The target is a flavodoxin domain-containing protein from Bacillota.

Target sequence: MSNIIIYGSHYGTTKQYAKELSRRTNIEAISFKNVKEINDYDNIIYLGGLYAGGVLGMSKTIKKLNNIVNKKIIIVTVGLSDPMDEVNKNNIRNNIKKQISKEIFEKAKIFHLRGGIDYSKLNFKHKTMMKLLYNAVKNLPKEKQTAEDRAMIETYNQKVNFVDFSSLDKIINEI

Starting minibinder sequence: GDEEKKALAALAKKLVKEFKKTLKEVTDPDDKALIQERIDALENGAGISKVAATYLNVVMQRQ

Structure prediction before any mutation:
Amino acid sequence: MSNIIIYGSHYGTTKQYAKELSRRTNIEAISFKNVKEINDYDNIIYLGGLYAGGVLGMSKTIKKLNNIVNKKIIIVTVGLSDPMDEVNKNNIRNNIKKQISKEIFEKAKIFHLRGGIDYSKLNFKHKTMMKLLYNAVKNLPKEKQTAEDRAMIETYNQKVNFVDFSSLDKIINEI
Amino acid sequence: GDEEKKALAALAKKLVKEFKKTLKEVTDPDDKALIQERIDALENGAGISKVAATYLNVVMQRQ
């Protein structure tokens, strides 16, 4: 049984999760940019950071699969918003449905993990934009706040790390 | 007030500019369609909070 871990991230917490999963399982972890023959593997574990286009690198990578009948597909997302929030989970899953085929979506096991952010590493442009976004949402009534609004408020101007490697236990059980 | 509405409109324009930059850098048509949805929402007057999370994750991915 051949396994591969593929990750969509250059830096950051998505890559940290991928490297830790690789260490615990002895499965090779490779960037989605370097994947050549995904169809040679029986079990595919894709970890991707969330961005404006959904799960980074997932669409191009998963489109390379041409037969999934005997394959196991695990998709792991990493975002800053609360992964236990049902509206957040549903929004992520709805975007995933737009990035991969219905057949693959229905077969995949999907997990949502939380990353982190360090405002001291932001350049001036990003810091300015984050300040404007924070000011736009900070006074919203709590019943109108999304999980993403709460993540913005909770983490604003801080160094916050929500990485929890124990969250990989459930994923390892599915490998 | 009117000044708050002007500030939110200016912020929406800044977000649209950033997402249009991302749209030029991305090649996958399904990912581009998701980015375009965020641009359309902002241009149709959707609240900032609906798209703020997308930018937050973009910033997170750069670390």
């Amino acid at each position: 049984m051949s396994n591969i871990i593929i990750y969509g991230s250059h830096y950051g917490t998505t890559k940290q999760y991928a490297k830790e999963l690789s260490r615990r399982t002895n499965i090779e972890a490779i960037s989605f940019k370097n994947v050549k023959e995904i169809n040679d593997y029986d079990n595919i574990i894709y970890l991707g950071g969330l961005y404006a286009g959904g799960v980074l690198g997932m669409s191009k990578t998963i489109k390379k699969l041409n037969n999934i009948v005997n394959k196991k597909i695990i998709i792991v997302t990493v975002g800053l918003s609360d992964p236990m929030d049902e509206v957040n989970k549903n929004n992520i899953r709805n975007n995933i449905k737009k990035q991969i085929s219905k057949e693959i979506f229905e077969k995949a096991k999907i997990f949502h993990l939380r990353g982190g952010i360090d405002y001291s590493k932001l350049n001036f442009k990003h810091k300015t934009m984050m300040k404007l976004l924070y000011n736009a949402v900070k006074n919203l009534p709590k019943e109108k706040q999304t999980a993403e609004d709460r993540a913005m408020i909770e983490t604003y101007n801080q160094k916050v790390n929500f990485v929890d490697f124990s969250s990989l236990d459930k994923i390892i059980n599915e490998i | 007030g009117d000044e708050e509405k002007k500030a939110l409109a200016a912020l929406a324009k800044k977000l649209v500019k950033e997402f249009k930059k991302t749209l030029k850098e991305v090649t996958d048509p399904d990912d581009k369609a998701l980015i375009q949805e965020r641009i359309d929402a902002l241009e149709n007057g959707a609240g900032i909070s609906k798209v703020a999370a997308t930018y937050l994750n973009v910033v997170m991915q750069r670390q």

Nothing here has been measured; all structures and effects on binding are computed predictions.

The first mutant combines L11F and A53S. In the starting binder, which serves as the initial reference, L11 of helix 1 lies against target L132 and L133, and A53 of helix 3 against target E148. The predicted strength of binding shrinks. F11 trades target L132 for M129, S53 stays on E148, and binder L15 and V58 lose hydrophobic contacts. The larger ring may disturb neighbouring packing, but its effect cannot be separated from that of the serine.

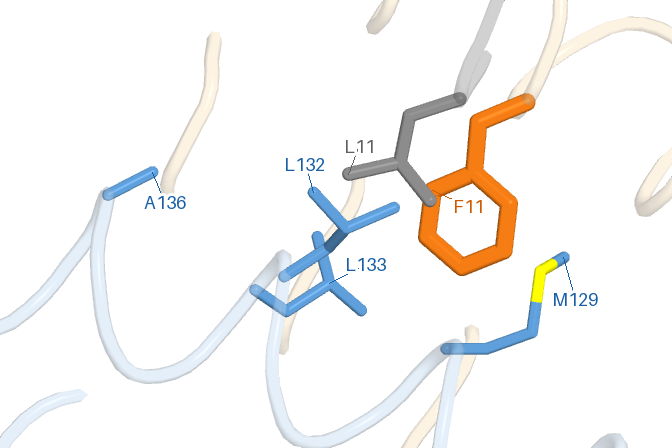
L11F beside target M129, L132, L133 and A136, with the old side chain in gray, the new one in orange and target residues in blue. Only one of the repeated predictions is pictured each time, with dashes for its possible hydrogen bonds; the text follows the consensus of the predictions, so the two can differ.

D2E lengthens an acidic residue of helix 1 that has no lasting contact with the target. The modelled complex is less tight than the reference. E2 finds no partner either, while the salt bridge from binder D28 to target K63 and the hydrogen bond from binder D31 to target Q99 disappear. Nothing at position 2 explains these distant losses.

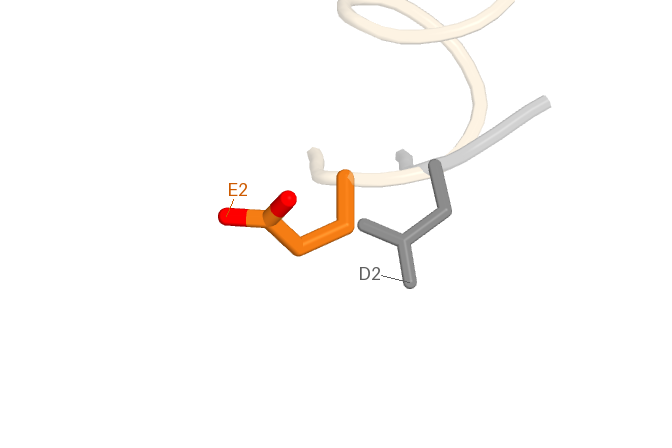
D2E, with no target residue near enough to be drawn.

Y55L and N57H both lie in helix 3, where Y55 hydrogen-bonds to target H126 and rests on M129, M130 and L133, and N57 touches target L50. Predicted recognition of the target improves, and this mutant becomes the reference. L55 gives up the hydrogen bond but packs against all the same residues, while H57 reaches target Y51 as well as L50. Leucine plausibly suits this methionine-rich patch, and histidine offers a ring to the target tyrosine, although neither can be credited alone.

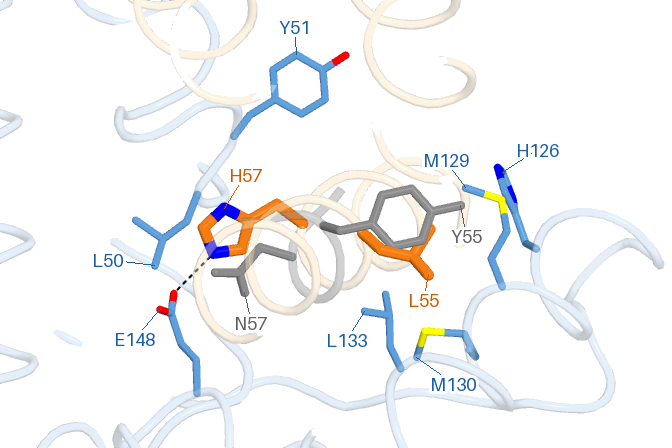
Y55L and N57H with target L50, Y51, H126, M129, M130 and L133.

E18R and S49A alter two polar contacts: binder E18 forms a salt bridge with target K125 and a hydrogen bond with H126, and binder S49 hydrogen-bonds to target D149. The prediction is for greatly weakened binding. The mutant cannot be placed reliably on the target, so its contacts are unknown. Arginine would bring a positive charge to a lysine, and alanine lacks the bonding hydroxyl; either could be responsible.

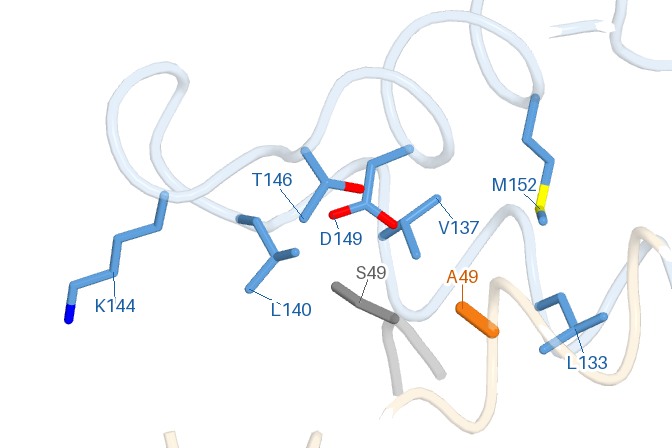
S49A with target L140, K144, T146, D149 and M152 among the surrounding residues.

L8V is paired with R38P. Binder L8 only grazes target L133, and R38 of helix 2 lies on target A52. Binding after these substitutions is tentatively predicted to be unchanged, and the reference stands. V8 remains peripheral and P38 keeps the contact with target A52, which suggests that the arginine's charge is dispensable here.

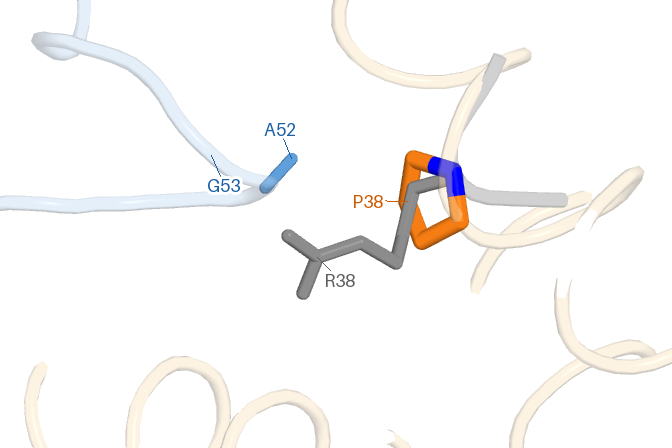
R38P next to target A52 and G53.

A53L enlarges the binder alanine that sits against target E148. The computed strength of binding falls sharply. L53 still touches E148, but binder F19, D28 and I48 lose their contacts with target Y51, K60 and L140, respectively. A bulky hydrocarbon offers nothing to a carboxylate and may push the binder out of its seat.

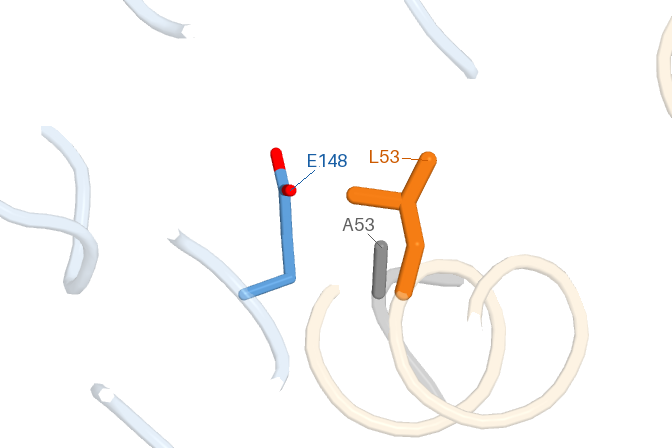
A53L against target E148.

D30R and A53R replace the binder aspartate that pairs with target K63 and the same alanine beside target E148. The complex is predicted to be about as tight as the reference, and neither substitution is kept. R53 forms a salt bridge with E148, while R30 leaves K63 to lie along target Q99 and I100, bonding to the backbone of Q99. Size alone therefore seems not to be the limit at position 53, although a gain at one site could mask a loss at the other.

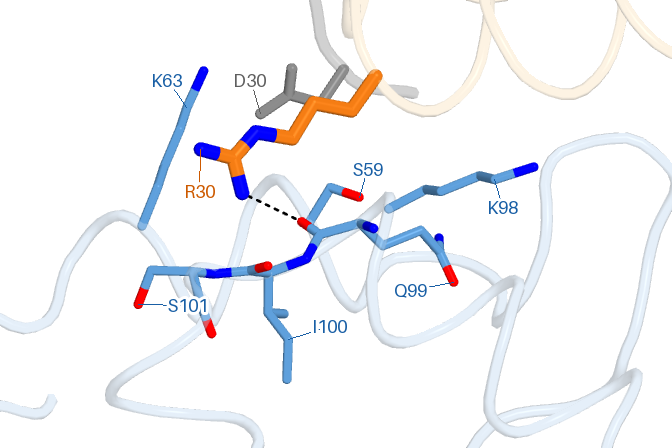
D30R near target K63, K98, Q99 and I100.

D31H changes a helix 2 aspartate that hydrogen-bonds to target Q99. Modelled recognition is far poorer than in the reference. H31 instead bonds to the backbone of target Y51 and packs against Y51 and G54, while binder F19 and T22 lose interactions with that tyrosine. The ring probably intrudes on a target loop already engaged by helix 1.

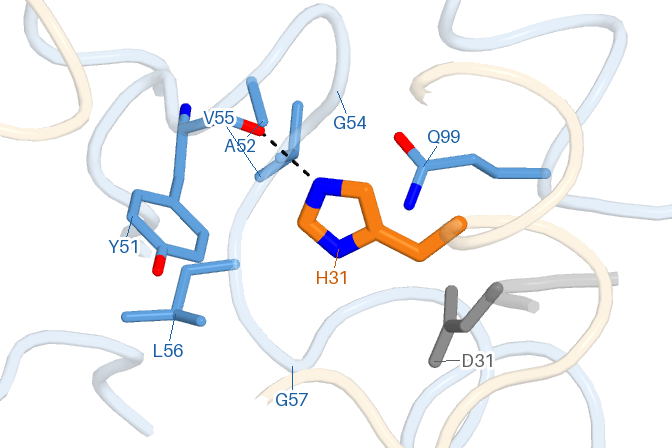
D31H with target Y51, G54, L56, G57 and Q99.

E37R reverses the charge of a helix 2 residue that forms a salt bridge with target K98. The prediction is for improved binding, and the mutant becomes the reference. R37 packs against K98 despite their like charges. Binder D31 gains contacts with target L56 and the backbone of G57, and binder L34 with target A52. These neighbouring gains may outweigh the lost ion pair, since charge alone would suggest the opposite result.

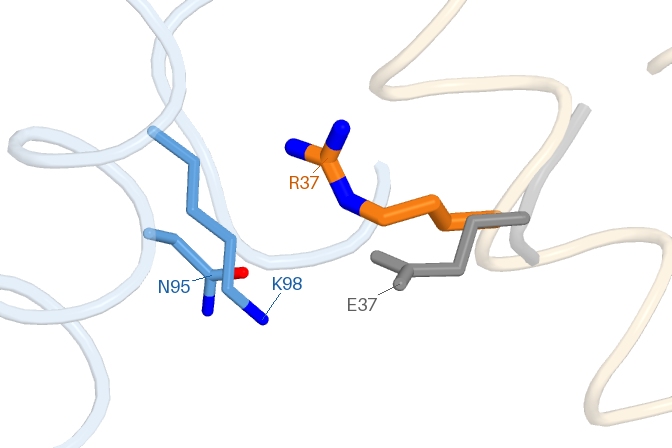
E37R beside target N95 and K98.

R38M and V58Y come together. Binder R38 rests on target A52 and bonds to its backbone, whereas V58 only brushes target Y51 and H126. Binding is tentatively predicted to improve, and both substitutions enter the reference. Y58 packs against Y51, M38 lightly contacts target M129 and L133, and the whole binder shifts: its L11 moves to target A136, and its L15 takes over L132 and L133. Aromatic packing at position 58 and release of the hydrogen bond at 38 could each favor this arrangement.

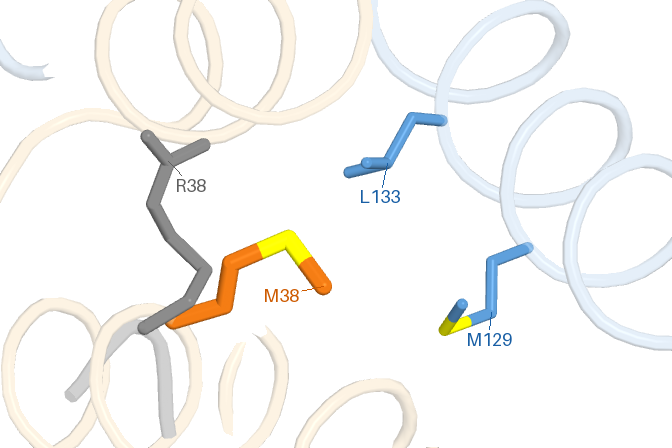
R38M near target M129 and L133, with the old binder laid onto the new pose.

L34R and Y58H both concern target Y51, which binder L34 skims and Y58 packs against. The expected strength of binding declines. R34 bonds to the backbone of target Y51 and A52, and H58 adds a hydrogen bond to Y51. The binder shifts again, however, and its L11 and L15 lose their recently acquired partners. The added polar bonds apparently fail to compensate for this rearrangement.

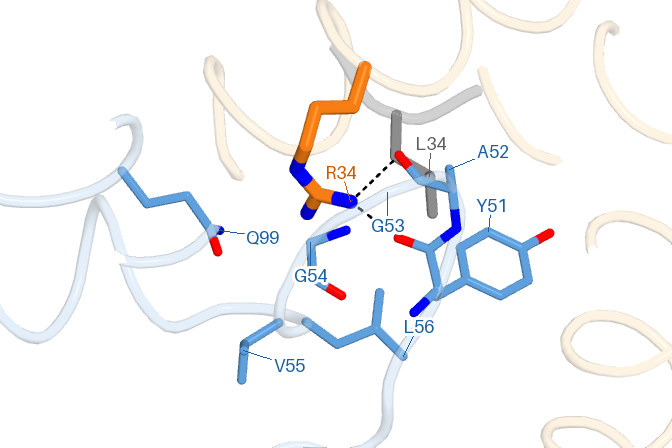
L34R by target Y51, A52, G53 and G54, with the old binder laid onto the new pose.

L34I and L55E replace the binder leucine at the edge of target Y51 and the one seated on target M129, M130 and L133. The computed complex is looser than the reference. I34 makes no consistent contact, and E55 hydrogen-bonds to target H126 but loses M129. Placing a charge on a hydrophobic patch is the likelier cost, though it is not tested alone.

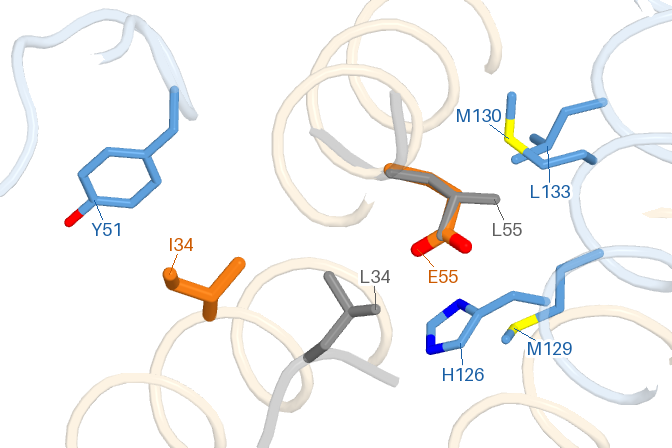
L55E and L34I with target Y51, H126, M129, M130 and L133.

L55F changes only the binder leucine on target M129, M130 and L133. Predicted recognition is about equal to that of the reference, which retains leucine. F55 keeps those partners and adds target H126, so the site appears to accept an aromatic hydrocarbon as readily as an aliphatic one.

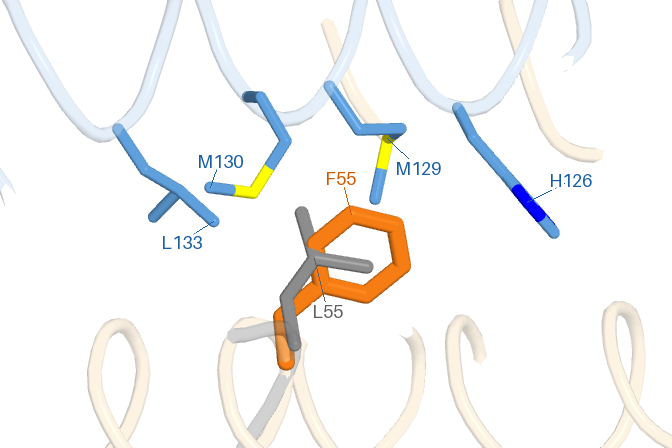
L55F against target H126, M129, M130 and L133.

E25D shortens the binder glutamate paired with target K125, and L55H places an imidazole where leucine meets target M129, M130 and L133. The prediction is for much weaker binding. D25 scarcely reaches K125, and binder T22 loses that lysine too. H55 touches the same residues as phenylalanine and hydrogen-bonds to target H126. Since a ring fits here, histidine's polarity, the lost salt bridge or both are more probable causes than bulk.

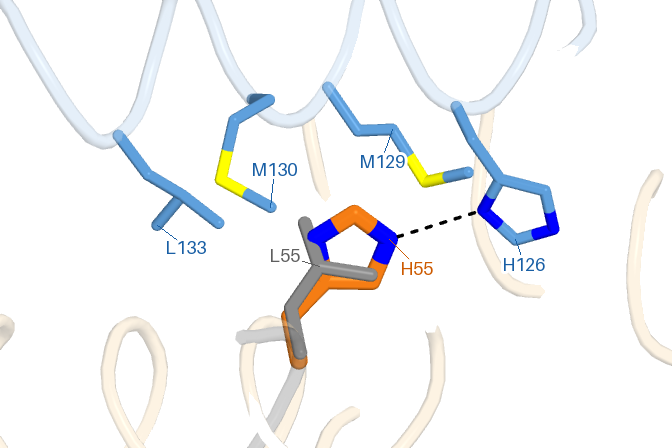
L55H against target H126, M129, M130 and L133.

R37E restores the original glutamate at a binder position that now makes only glancing contact with target Y51 and A52. Binding is provisionally predicted to stay level, and arginine is retained. E37 just reaches A52. The earlier advantage of arginine seems to have belonged to the earlier pose, in which this position faced target K98.

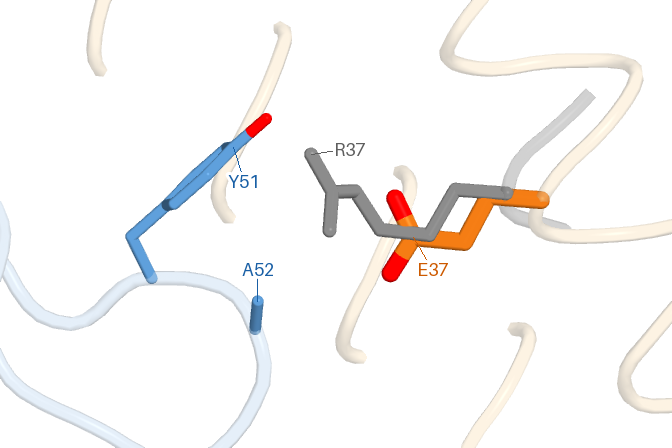
R37E near target Y51 and A52.

V26T introduces a hydroxyl at a binder loop residue that leans on target K125. The predicted strength of binding persists, and the reference is unchanged. T26 makes only slight contact with the lysine, and binder E25 exchanges its salt bridge to it for a backbone hydrogen bond, which may roughly compensate.

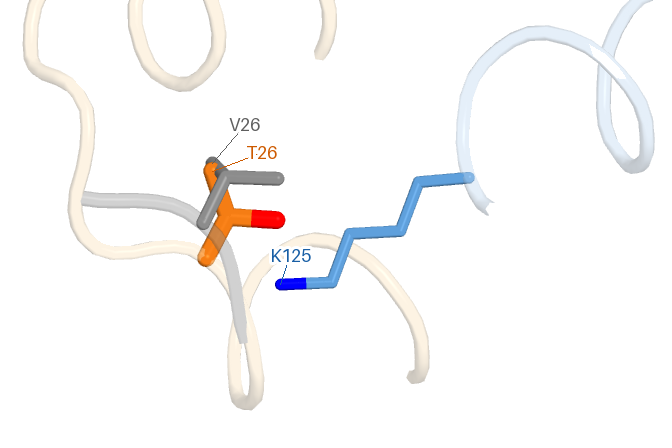
V26T beside target K125.

T22I and M60V alter a helix 1 threonine lying on target K125 and M129 and a helix 3 methionine lying on target G79, L80 and I117. The modelled complex is about as tight as the reference, and neither substitution is adopted. I22 adds target T128, while the shorter V60 keeps L80 and I117 but loses G79. Both changes may be tolerated, or their effects may cancel.

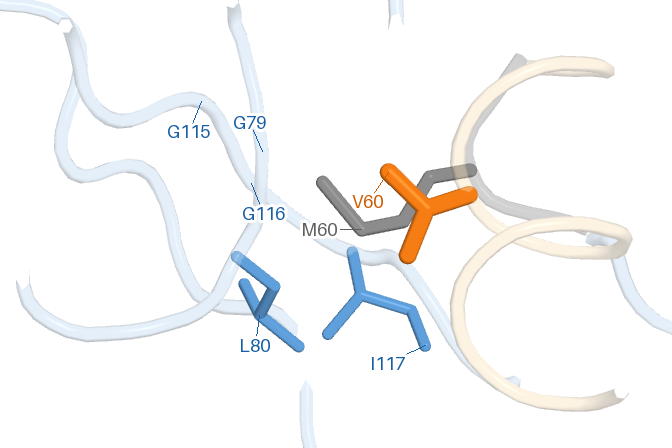
M60V with target G79, L80, G115, G116 and I117.

The best design overall carries E37R, R38M, Y55L, N57H and V58Y. It is predicted to bind far better than the starting design, and its interface is modelled with confidence.

Final sequence: GDEEKKALAALAKKLVKEFKKTLKEVTDPDDKALIQRMIDALENGAGISKVAATLLHYVMQRQ

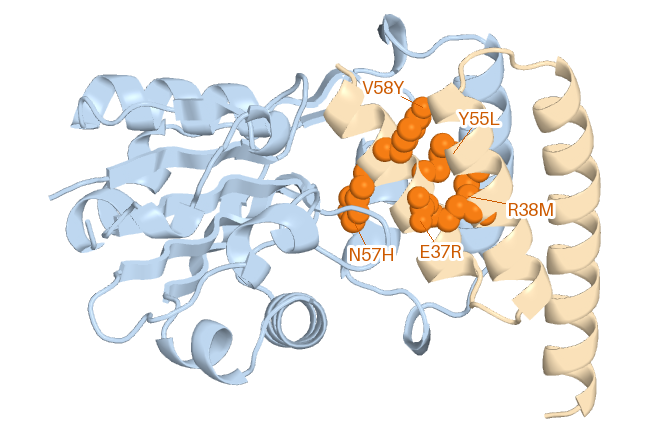
The final complex, with the target in pale blue, the binder in pale orange and side chains that differ from the start as orange spheres.

The predictions favor a binder that covers target M129, M130, L132 and L133 with nonpolar side chains, supplied here by L15, F19, I35, V51, L55 and V59. Binder position 55 takes leucine or phenylalanine, whereas designs with tyrosine, glutamate or histidine there fare worse despite a hydrogen bond to target H126, although each comparison involves a second substitution. Further along helix 3, the favored design sets the rings of H57 and Y58 against target Y51, and the hydrophobic L56 and M60 against target L80. Polar contacts surround this core: binder E4 and E25 pair with target K144 and K125, and binder D31 and S49 hydrogen-bond to target H126 and D149.

In the earlier pose, the predictions argue strongly against leucine at binder position 53, where alanine suffices, against histidine at 31, and against reversing the charge at 18 while removing the hydroxyl at 49. More generally, they favor preserving hydrophobic packing over adding hydrogen bonds at its expense, and choosing each charge for the pose that the binder currently adopts.